The target is a helix-turn-helix transcriptional regulator from Bifidobacteriaceae.

Target sequence: MTTATISPKVAAQAESVSLQDIVTRNMKVAMTLRNVKQKDLANALGVDRSSISQKMTRRVAWSLEDIEKASDFFHVKPEALVAGHGFEPWTSGL

Starting nanobody, numbered sequentially along the chain: QLQLVESGGGLVQAGGSLRLSCTASGSSWWMGWFRQGPGKEREFVAYISIRYGSTDYADSVKGRFTISRDNAKNTLYLQMNSLKSEDTAVYYCAAIDYDDPNGDLVWGKGTRVTVSS

The two are predicted to dock like this:
């Protein structure tokens, strides 16, 4: 999975996906499942569209407040947005 | 880069059945099925939790379609029963490459399902 010829930061990502990267993946999955655009998520989180774009491109971190508001918006428990092996079913009590 | 190859599409009469397959070239973090009918936007069909095996379906296919996965083969299946003309669409597999830090969804080329009356 990871090779020693890559910079330490990039090489570590293949086996130790950060919690921030997990949240980004779950946000993208949830948006795709609900056909939600970045502008809609920005409105739900009370932030600018540029802030969402920066979070989606890993330039700015998701806050705990972002995760709480997004979980309410998607009608999932916050745990679903941080689950390391992918998003659970939409209606489950994860 | 992760590649997804769908198969199993074809022409089938209303009331018939088909089984779609999607094979991933590597480990995926998330997998699901979508479809796009003529003149329509791509819509969700079904997904399965890789970790727990839990499933969810679009209301329009509940009770008729069954999603499953063979984790050892990185293969996702969609069993489609009691097919209707409105199920006519190109069916797409979607996944996130486990190794891609950006976590963008990857899409297959699709497999066409035509349901005739």
């Amino acid at each position: 999975m990871t090779t020693a010829t890559i910079s330490p930061k990039v090489a570590a990502q293949a086996e130790s996906v950060s919690l921030q990267d997990i949240v980004t993946r779950n946000m993208k999955v949830a948006m795709t499942l609900r056909n939600v655009k970045q502008k809609d998520l920005a409105n739900a989180l009370g932030v600018d569209r540029s802030s969402i774009s920066q979070k989606m491109t890993r330039r700015v971190a998701w806050s705990l407040e972002d995760i709480e508001k997004a979980s309410d918006f998607f009608h999932v428990k916050p745990e679903a947005l941080v689950a390391g092996h992918g998003f659970e079913p939409w209606t489950s009590g994860l | 880069q992760l590649q997804l190859v769908e198969s199993g599409g074809g022409l089938v009469q209303a009331g018939g059945s088909l089984r779609l397959s999607c094979t991933a070239s590597g480990s995926s973090w998330w997998m699901g099925w979508f479809r796009q009918g003529p003149g329509k936007e791509r819509e969700f069909v079904a997904y399965i939790s890789i970790r727990y095996g839990s499933t969810d379906y679009a209301d329009s296919v509940k009770g008729r379609f069954t999603i499953s996965r063979d984790n050892a083969k990185n293969t996702l299946y969609l069993q489609m029963n009691s097919l209707k003309s409105e199920d006519t669409a190109v069916y797409y597999c979607a996944a996130i490459d486990y190794d891609d830090p950006n976590g963008d969804l990857v899409w297959g080329k699709g497999t066409r399902v035509t349901v005739s009356s």

Every effect on binding described here rests on a computed assessment of the interface, and the structures too are predicted rather than measured.

Problem: What happens when the nanobody's CDR3 loop is changed from Tyr98 to Leu?

Solution: The variant is inferior by the score. Tyr98 hydrogen-bonds through its backbone to target Arg25, while the leucine variant has no reliable placement. Leucine has the same backbone, so the aromatic ring may help position the loop. The starting nanobody remains the working design.

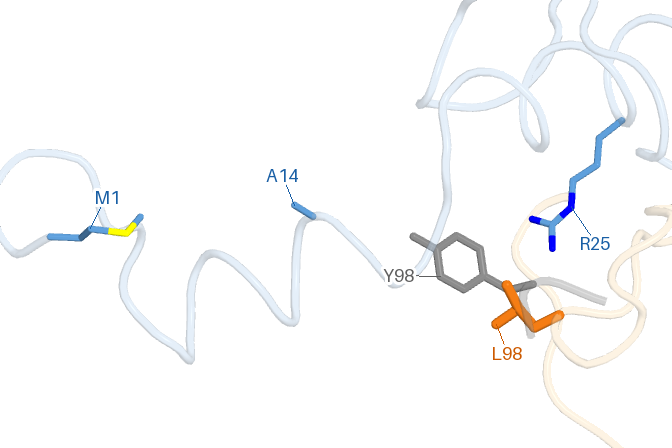
Tyr98 to Leu, with the old side chain in gray, the new one in orange and target Met1, Ala14 and Arg25 in blue. These views use one predicted model apiece and draw its polar contacts as dashes; the text follows the consensus of the predictions, so the two can differ.

Problem: How does Tyr52 to His, in CDR2, fare?

Solution: It comes out ahead in the prediction, and His52 enters the working design. Both rings only graze target Glu88, so the contacts do not explain the gain.

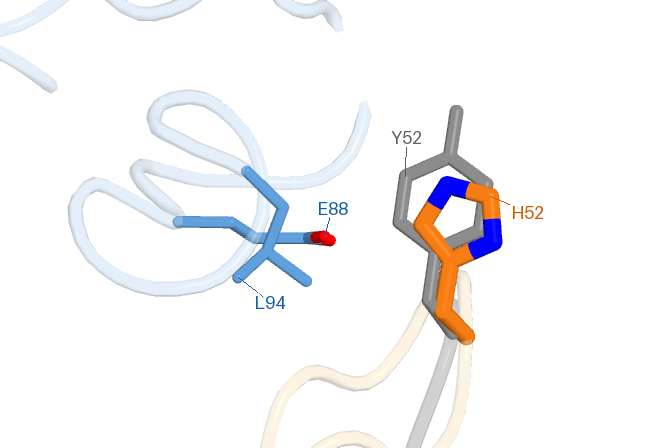
Tyr52 to His, shown with target Glu88 and Leu94.

Problem: What follows from Ser49 to Tyr, also in CDR2?

Solution: This replacement is predicted to boost binding and is kept. Serine hydrogen-bonds to Glu88 in a target loop, whereas tyrosine bonds to Asn26 on a target helix and rests against target Ala83 and Gly84. Its longer reach and broad ring plausibly let it bridge helix and loop.

The nanobody also shifts, and its Arg42 backbone gains a hydrogen bond to target Asn35. Binder Trp29, Arg51 and Asp56 lose contact with target Gly86, His85 and Trp90, respectively.

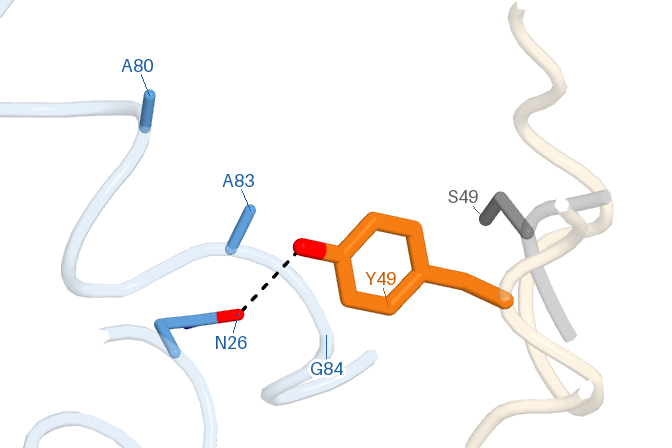
Ser49 to Tyr near target Asn26, Ala83 and Gly84, with the old binder laid onto the new pose.

Problem: What does reversing a CDR2 charge, Arg51 to Glu, do?

Solution: It is predicted to destabilize the complex severely, so Arg51 stays. The arginine has no steady partner on the target, yet the glutamate variant cannot be placed with confidence. Negative charge may be unwelcome here, though no direct contact shows why.

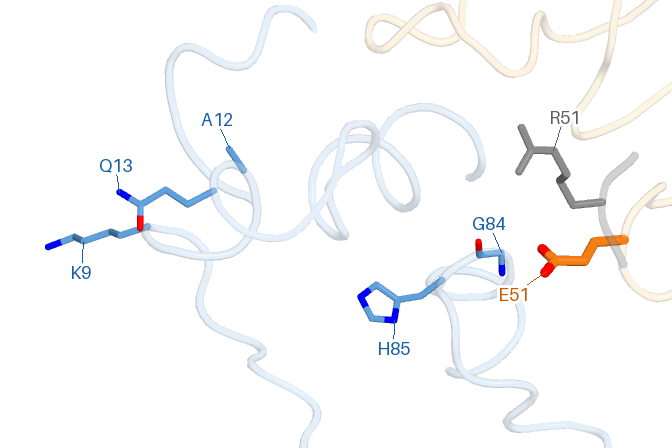
Arg51 to Glu, shown with target Lys9, Gln13 and His85.

Problem: How do Trp29 to Thr in CDR1 and Arg51 to Leu perform together?

Solution: The pair falls far behind in the prediction and is dropped. Trp29 lies against target Ile22, Arg25 and Gly84, and the variant has no dependable pose. Threonine probably cannot cover that much surface, but this round does not separate the two replacements.

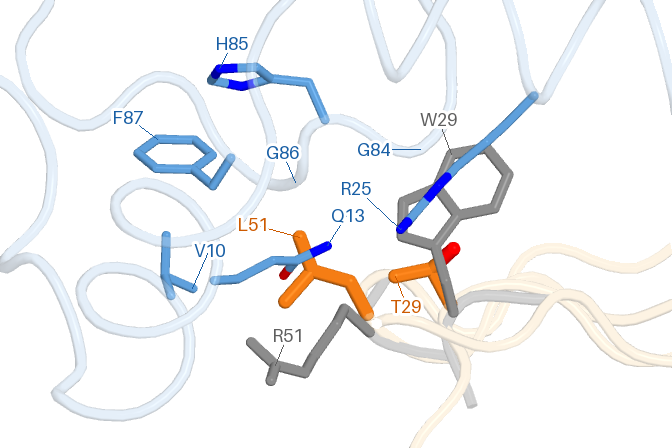
Trp29 to Thr and Arg51 to Leu, overlaid on the earlier pose near target Arg25, Gly84 and His85.

Problem: What comes of combining Tyr49 to Ala with Ile96 to Gln in CDR3?

Solution: A much weaker binder is expected, and neither change is kept. Alanine cannot reproduce the tyrosine's bond to target Asn26 or its broad packing, while glutamine puts a polar group where Ile96 meets target Arg25. Either could explain why no convincing complex emerges.

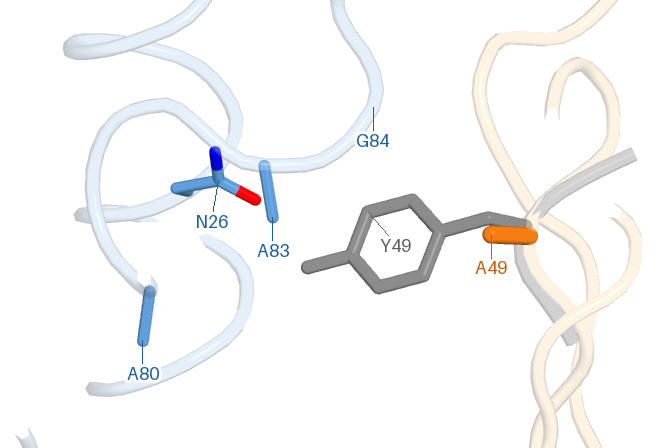
Tyr49 to Ala, overlaid on the earlier pose near target Asn26, Ala83 and Gly84.

Problem: What is the effect of Arg51 to Gln together with Asn102 to Ser in CDR3?

Solution: The combination is superior by the score, and both join the working design. Position 51 still has no steady contact, and Ser102 preserves the backbone hydrogen bond to target Lys28. Binder Pro101 even loses a backbone bond to target Arg58. The contacts leave the gain unexplained, and neither replacement can take the credit alone.

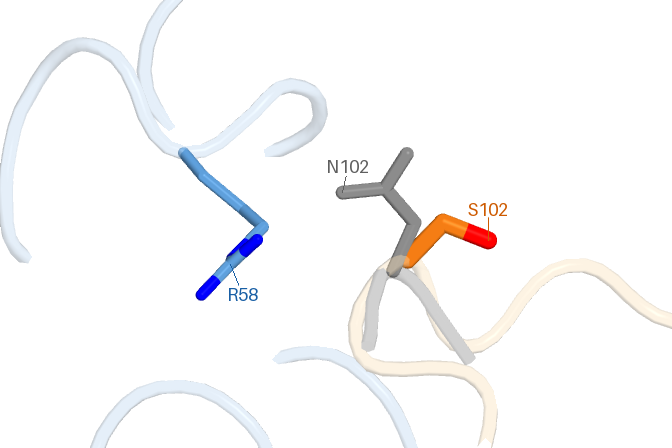
Asn102 to Ser near target Arg58, with the old binder laid onto the new pose.

Problem: How does Ser102 to Thr compare with the working design?

Solution: It is predicted to diminish binding, so serine stays. The backbone bond to target Lys28 survives, and binder Trp29 gains a hydrogen bond to the backbone of target Gly84. These contacts do not account for the decline, though a branched side chain may suit the loop less well.

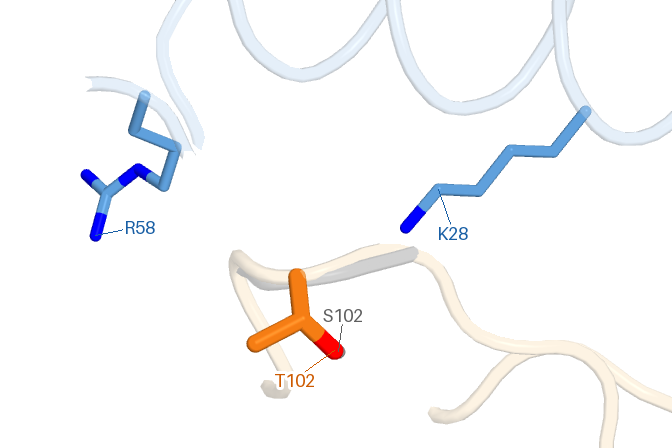
Ser102 to Thr, shown with target Lys28 and Arg58.

Problem: What results from Asp104 to Ile, further along CDR3?

Solution: The variant is far inferior by the score and is set aside. Asp104 forms a salt bridge with Lys28 on the target helix, and with isoleucine the pose becomes uncertain. The likely cost is leaving a positive charge facing a hydrocarbon side chain.

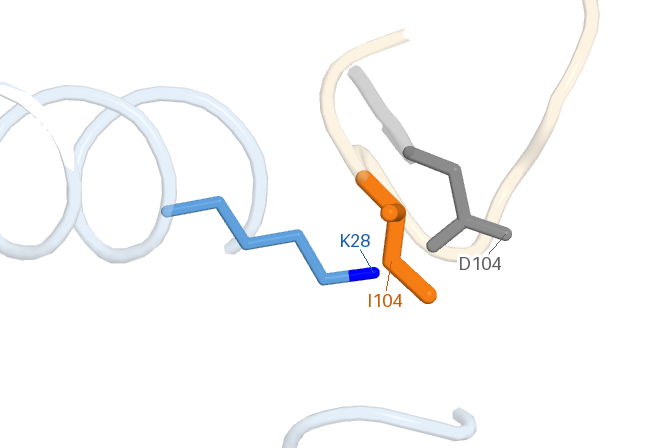
Asp104 to Ile, overlaid on the earlier pose beside target Lys28.

Problem: What does Tyr98 to Leu do in the present working design?

Solution: Here it is predicted to diminish binding sharply, and Tyr98 stays. Leucine keeps the backbone bond to target Arg25, but the nanobody moves. Binder Trp29 leaves target Ile22, and binder Arg42 and Tyr49 lose their bonds to target Asn35 and Asn26. In exchange, binder Glu41 bonds to Asn35, while binder Tyr49 and Ser54 meet target Pro89. The ring at 98 may therefore help keep the wider interface aligned.

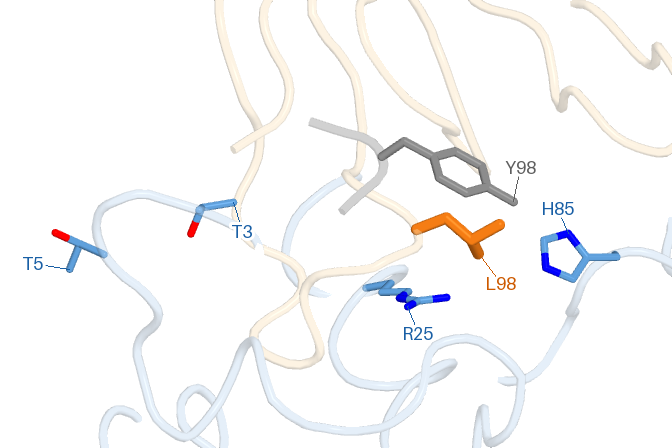
Tyr98 to Leu, shown with target Thr3, Thr5, Arg25 and His85.

Problem: How does a different ring, Tyr98 to His, fare?

Solution: It comes out far behind in the prediction and is not adopted. His98 only brushes target Arg25, without the backbone bond. Binder Trp29 gains a bond to the backbone of target Gly84 but loses its packing on Ile22. A smaller, more polar ring apparently cannot stand in for tyrosine.

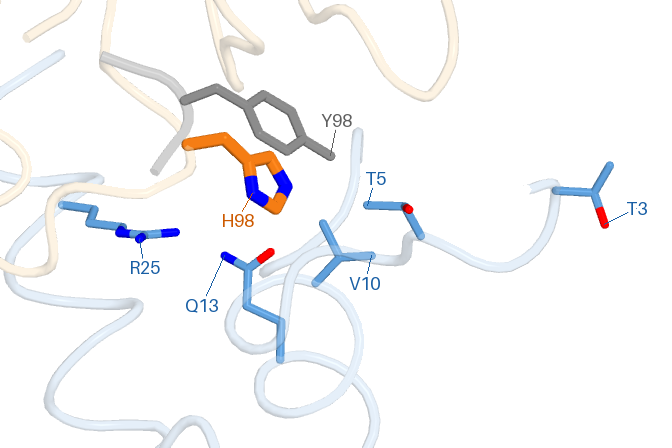
Tyr98 to His, shown with target Val10, Gln13 and Arg25.

Problem: What happens with Tyr47 to Val, at the start of CDR2?

Solution: This is expected to be a much weaker binder, so Tyr47 remains. Tyrosine presses against Leu33 on the target helix, while the valine variant finds no reliable pose. Valine is hydrophobic but probably too short to reach that leucine.

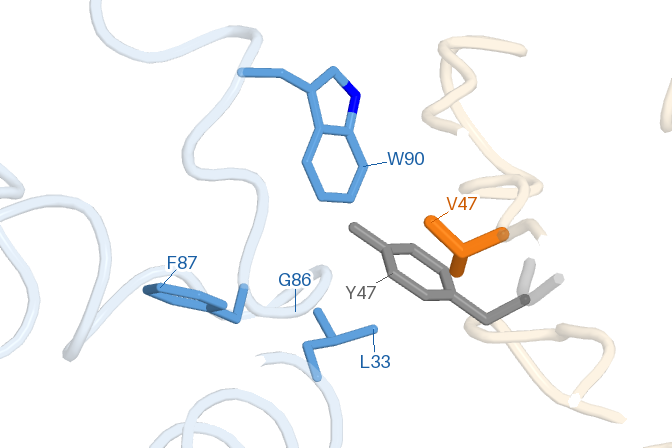
Tyr47 to Val, shown with target Leu33, Phe87 and Trp90.

Problem: What do Trp29 to Glu and Pro101 to Asn do as a pair?

Solution: They are predicted to destabilize the complex greatly and are discarded. Trp29 covers target Ile22 and Arg25, and Pro101 sits against target Arg58, but neither polar newcomer holds a steady contact. Lost packing is a plausible cause, with each replacement's share unknown.

As the pose shifts, binder Tyr49 trades target Gly84 for His85, and binder Ile96 meets target Val29. The backbone bonds from binder Arg42 and Asp97 to target Asn35 and Arg25 disappear.

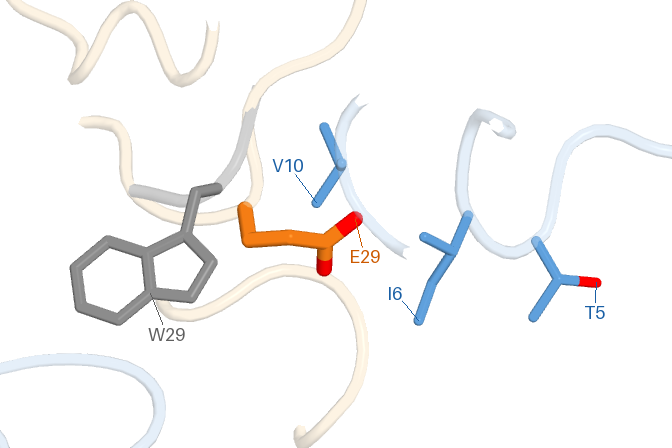
Trp29 to Glu near target Thr5, Ile6 and Val10, with the old binder laid onto the new pose.

Problem: How does a round with Trp29 to Tyr and Tyr47 to Val turn out?

Solution: By the score it is far inferior, leaving the working design unchanged. Tyr29 gives up target Ile22 and Arg25 and merely skims His85, while Val47 loses target Leu33. In the shifted pose, binder Glu41 forms a salt bridge with target Lys37 and binder Tyr98 meets His85. However, binder Tyr49 parts from target Asn26 and Gly84, and binder Arg42 loses its bond to target Asn35. Val47 alone already carries a large penalty, so the effect of Tyr29 remains unclear.

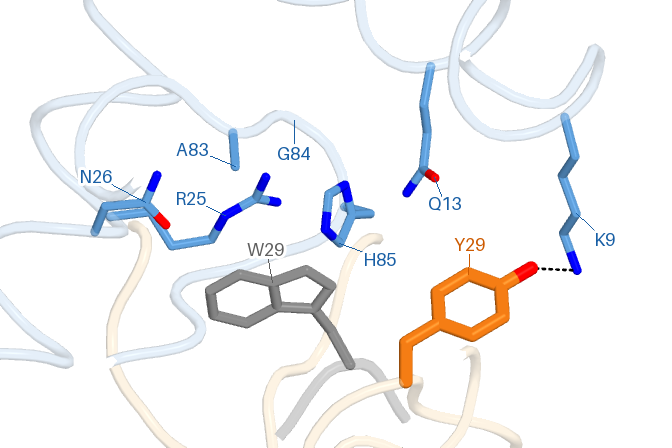
Trp29 to Tyr, shown with target Arg25, Asn26, Gly84 and His85.

Problem: What is the effect of enlarging Ile96 to Trp?

Solution: The variant comes out behind in the prediction, and isoleucine is retained. Ile96 leans on target Arg25, whereas tryptophan lies against target Lys28 and hydrogen-bonds to Thr32 in a different binding pose. The bulky ring may not fit the original arrangement, and its new contacts apparently do not compensate.

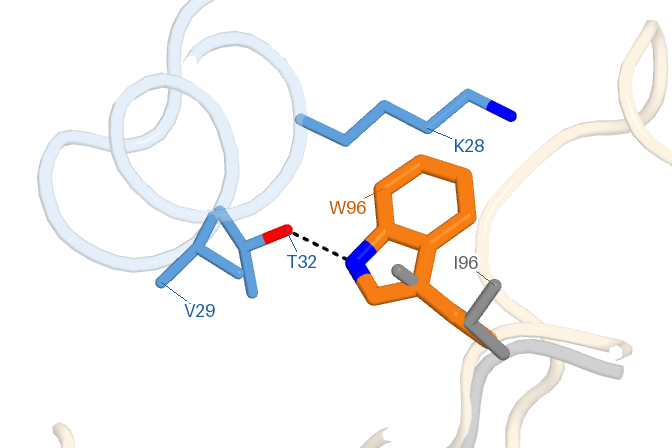
Ile96 to Trp near target Lys28, Val29 and Thr32, with the old binder laid onto the new pose.

Problem: What follows from Trp30 to Ile in CDR1 along with Ile96 to Tyr?

Solution: Binding is predicted to diminish greatly, and both are dropped. Trp30 and Ile96 rest on target Val29 and Arg25, one helical turn apart, and the variant cannot be placed reliably. Aromatic and branched shapes may not be interchangeable between these sites, although either replacement could be responsible.

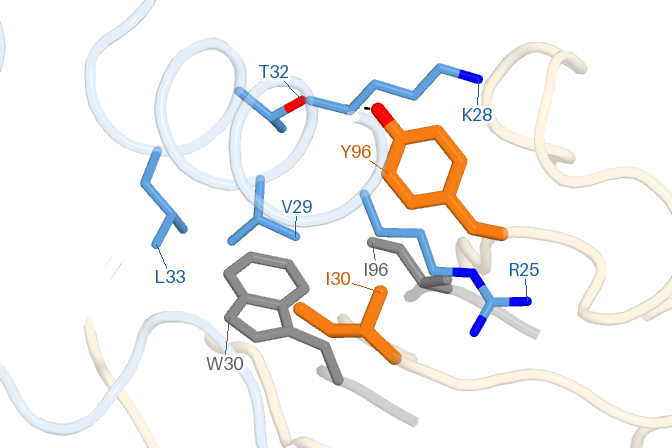
Ile96 to Tyr and Trp30 to Ile, shown with target Arg25, Val29 and Leu33.

Problem: How does Tyr47 to Arg perform?

Solution: A far weaker binder is expected, so tyrosine stays. Arginine brings a charge to where the ring meets target Leu33, and no trustworthy pose results. Together with the valine result, this suggests that the site needs both reach and a nonpolar face.

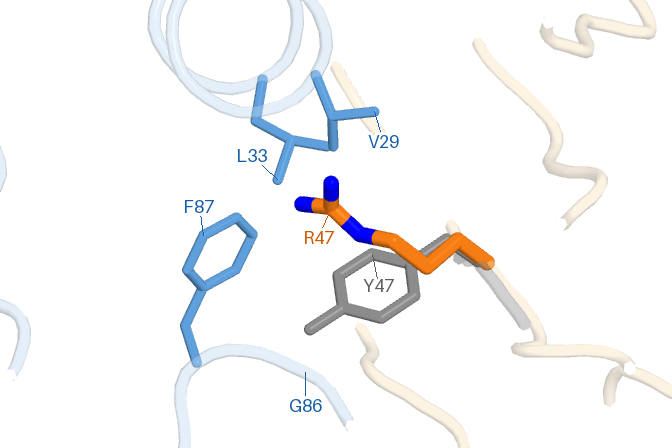
Tyr47 to Arg, overlaid on the earlier pose near target Val29, Leu33 and Phe87.

Problem: What comes of the neighboring replacements Pro101 to His and Ser102 to Gln?

Solution: They are inferior by the score and are not carried forward. His101 exchanges proline's packing on target Arg58 for a hydrogen bond to target Asp21. Gln102 keeps the backbone bond to target Lys28 and adds contact with Thr57, while binder Trp29 bonds to the backbone of target Gly84. The added contacts may fail to offset the loss of proline's rigidity or serine's compactness, and this round cannot tell which.

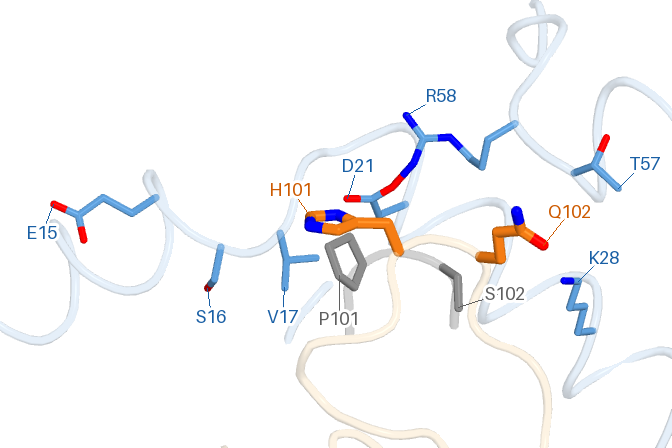
Pro101 to His and Ser102 to Gln, shown with target Asp21, Lys28, Thr57 and Arg58.

The best design of the series carries Ser49 to Tyr, Arg51 to Gln, Tyr52 to His and Asn102 to Ser. It is far superior to the starting nanobody by the score, and its interface is predicted with confidence.

Final sequence: QLQLVESGGGLVQAGGSLRLSCTASGSSWWMGWFRQGPGKEREFVAYIYIQHGSTDYADSVKGRFTISRDNAKNTLYLQMNSLKSEDTAVYYCAAIDYDDPSGDLVWGKGTRVTVSS

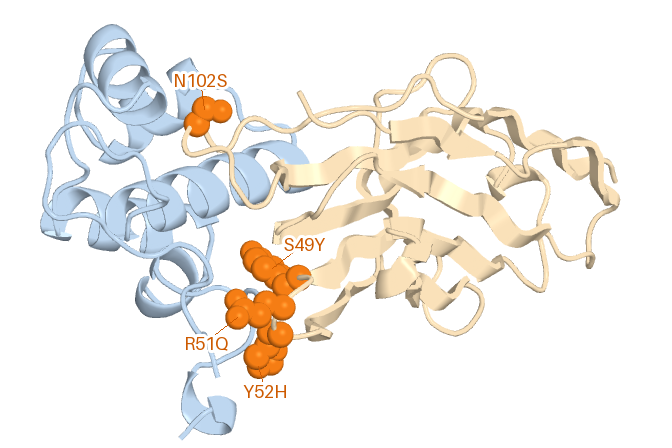
The whole final complex, with the target in pale blue, the binder in pale orange and the side chains that differ from the start as orange spheres.

The predictions favor a binder that covers the target's helical face from Ile22 to Leu33 with aromatic and hydrophobic side chains. Binder Trp29 lies on target Ile22 and Arg25, with Ile96 also on Arg25 and Trp30 on Val29. Binder Phe34, Phe44 and Tyr47 gather around target Leu33, and binder Leu105 and Trp107 meet target Thr32.

For the helix's positive residues, they favor a CDR3 that offers the backbones of Asp97, Tyr98 and Asp100 to target Arg25, and the Ser102 backbone and acidic Asp104 to target Lys28. Tyrosine at 98 and serine at 102 are preferred even though their bonds use the backbone. In CDR2, they favor Tyr49 reaching target Asn26 and the loop at Gly84 and Gly86, with His52 against target His85. Neutral glutamine is accommodated at binder position 51.

The predictions argue against removing the binder's charge at 104, placing glutamate at 51, shortening or charging Tyr47, and enlarging Ile96. Every variant lacking Trp29, Trp30 or Pro101 also falls behind, though each carries a second replacement. Across the series, a new hydrogen bond alone does not ensure stronger predicted binding, especially when established packing is lost.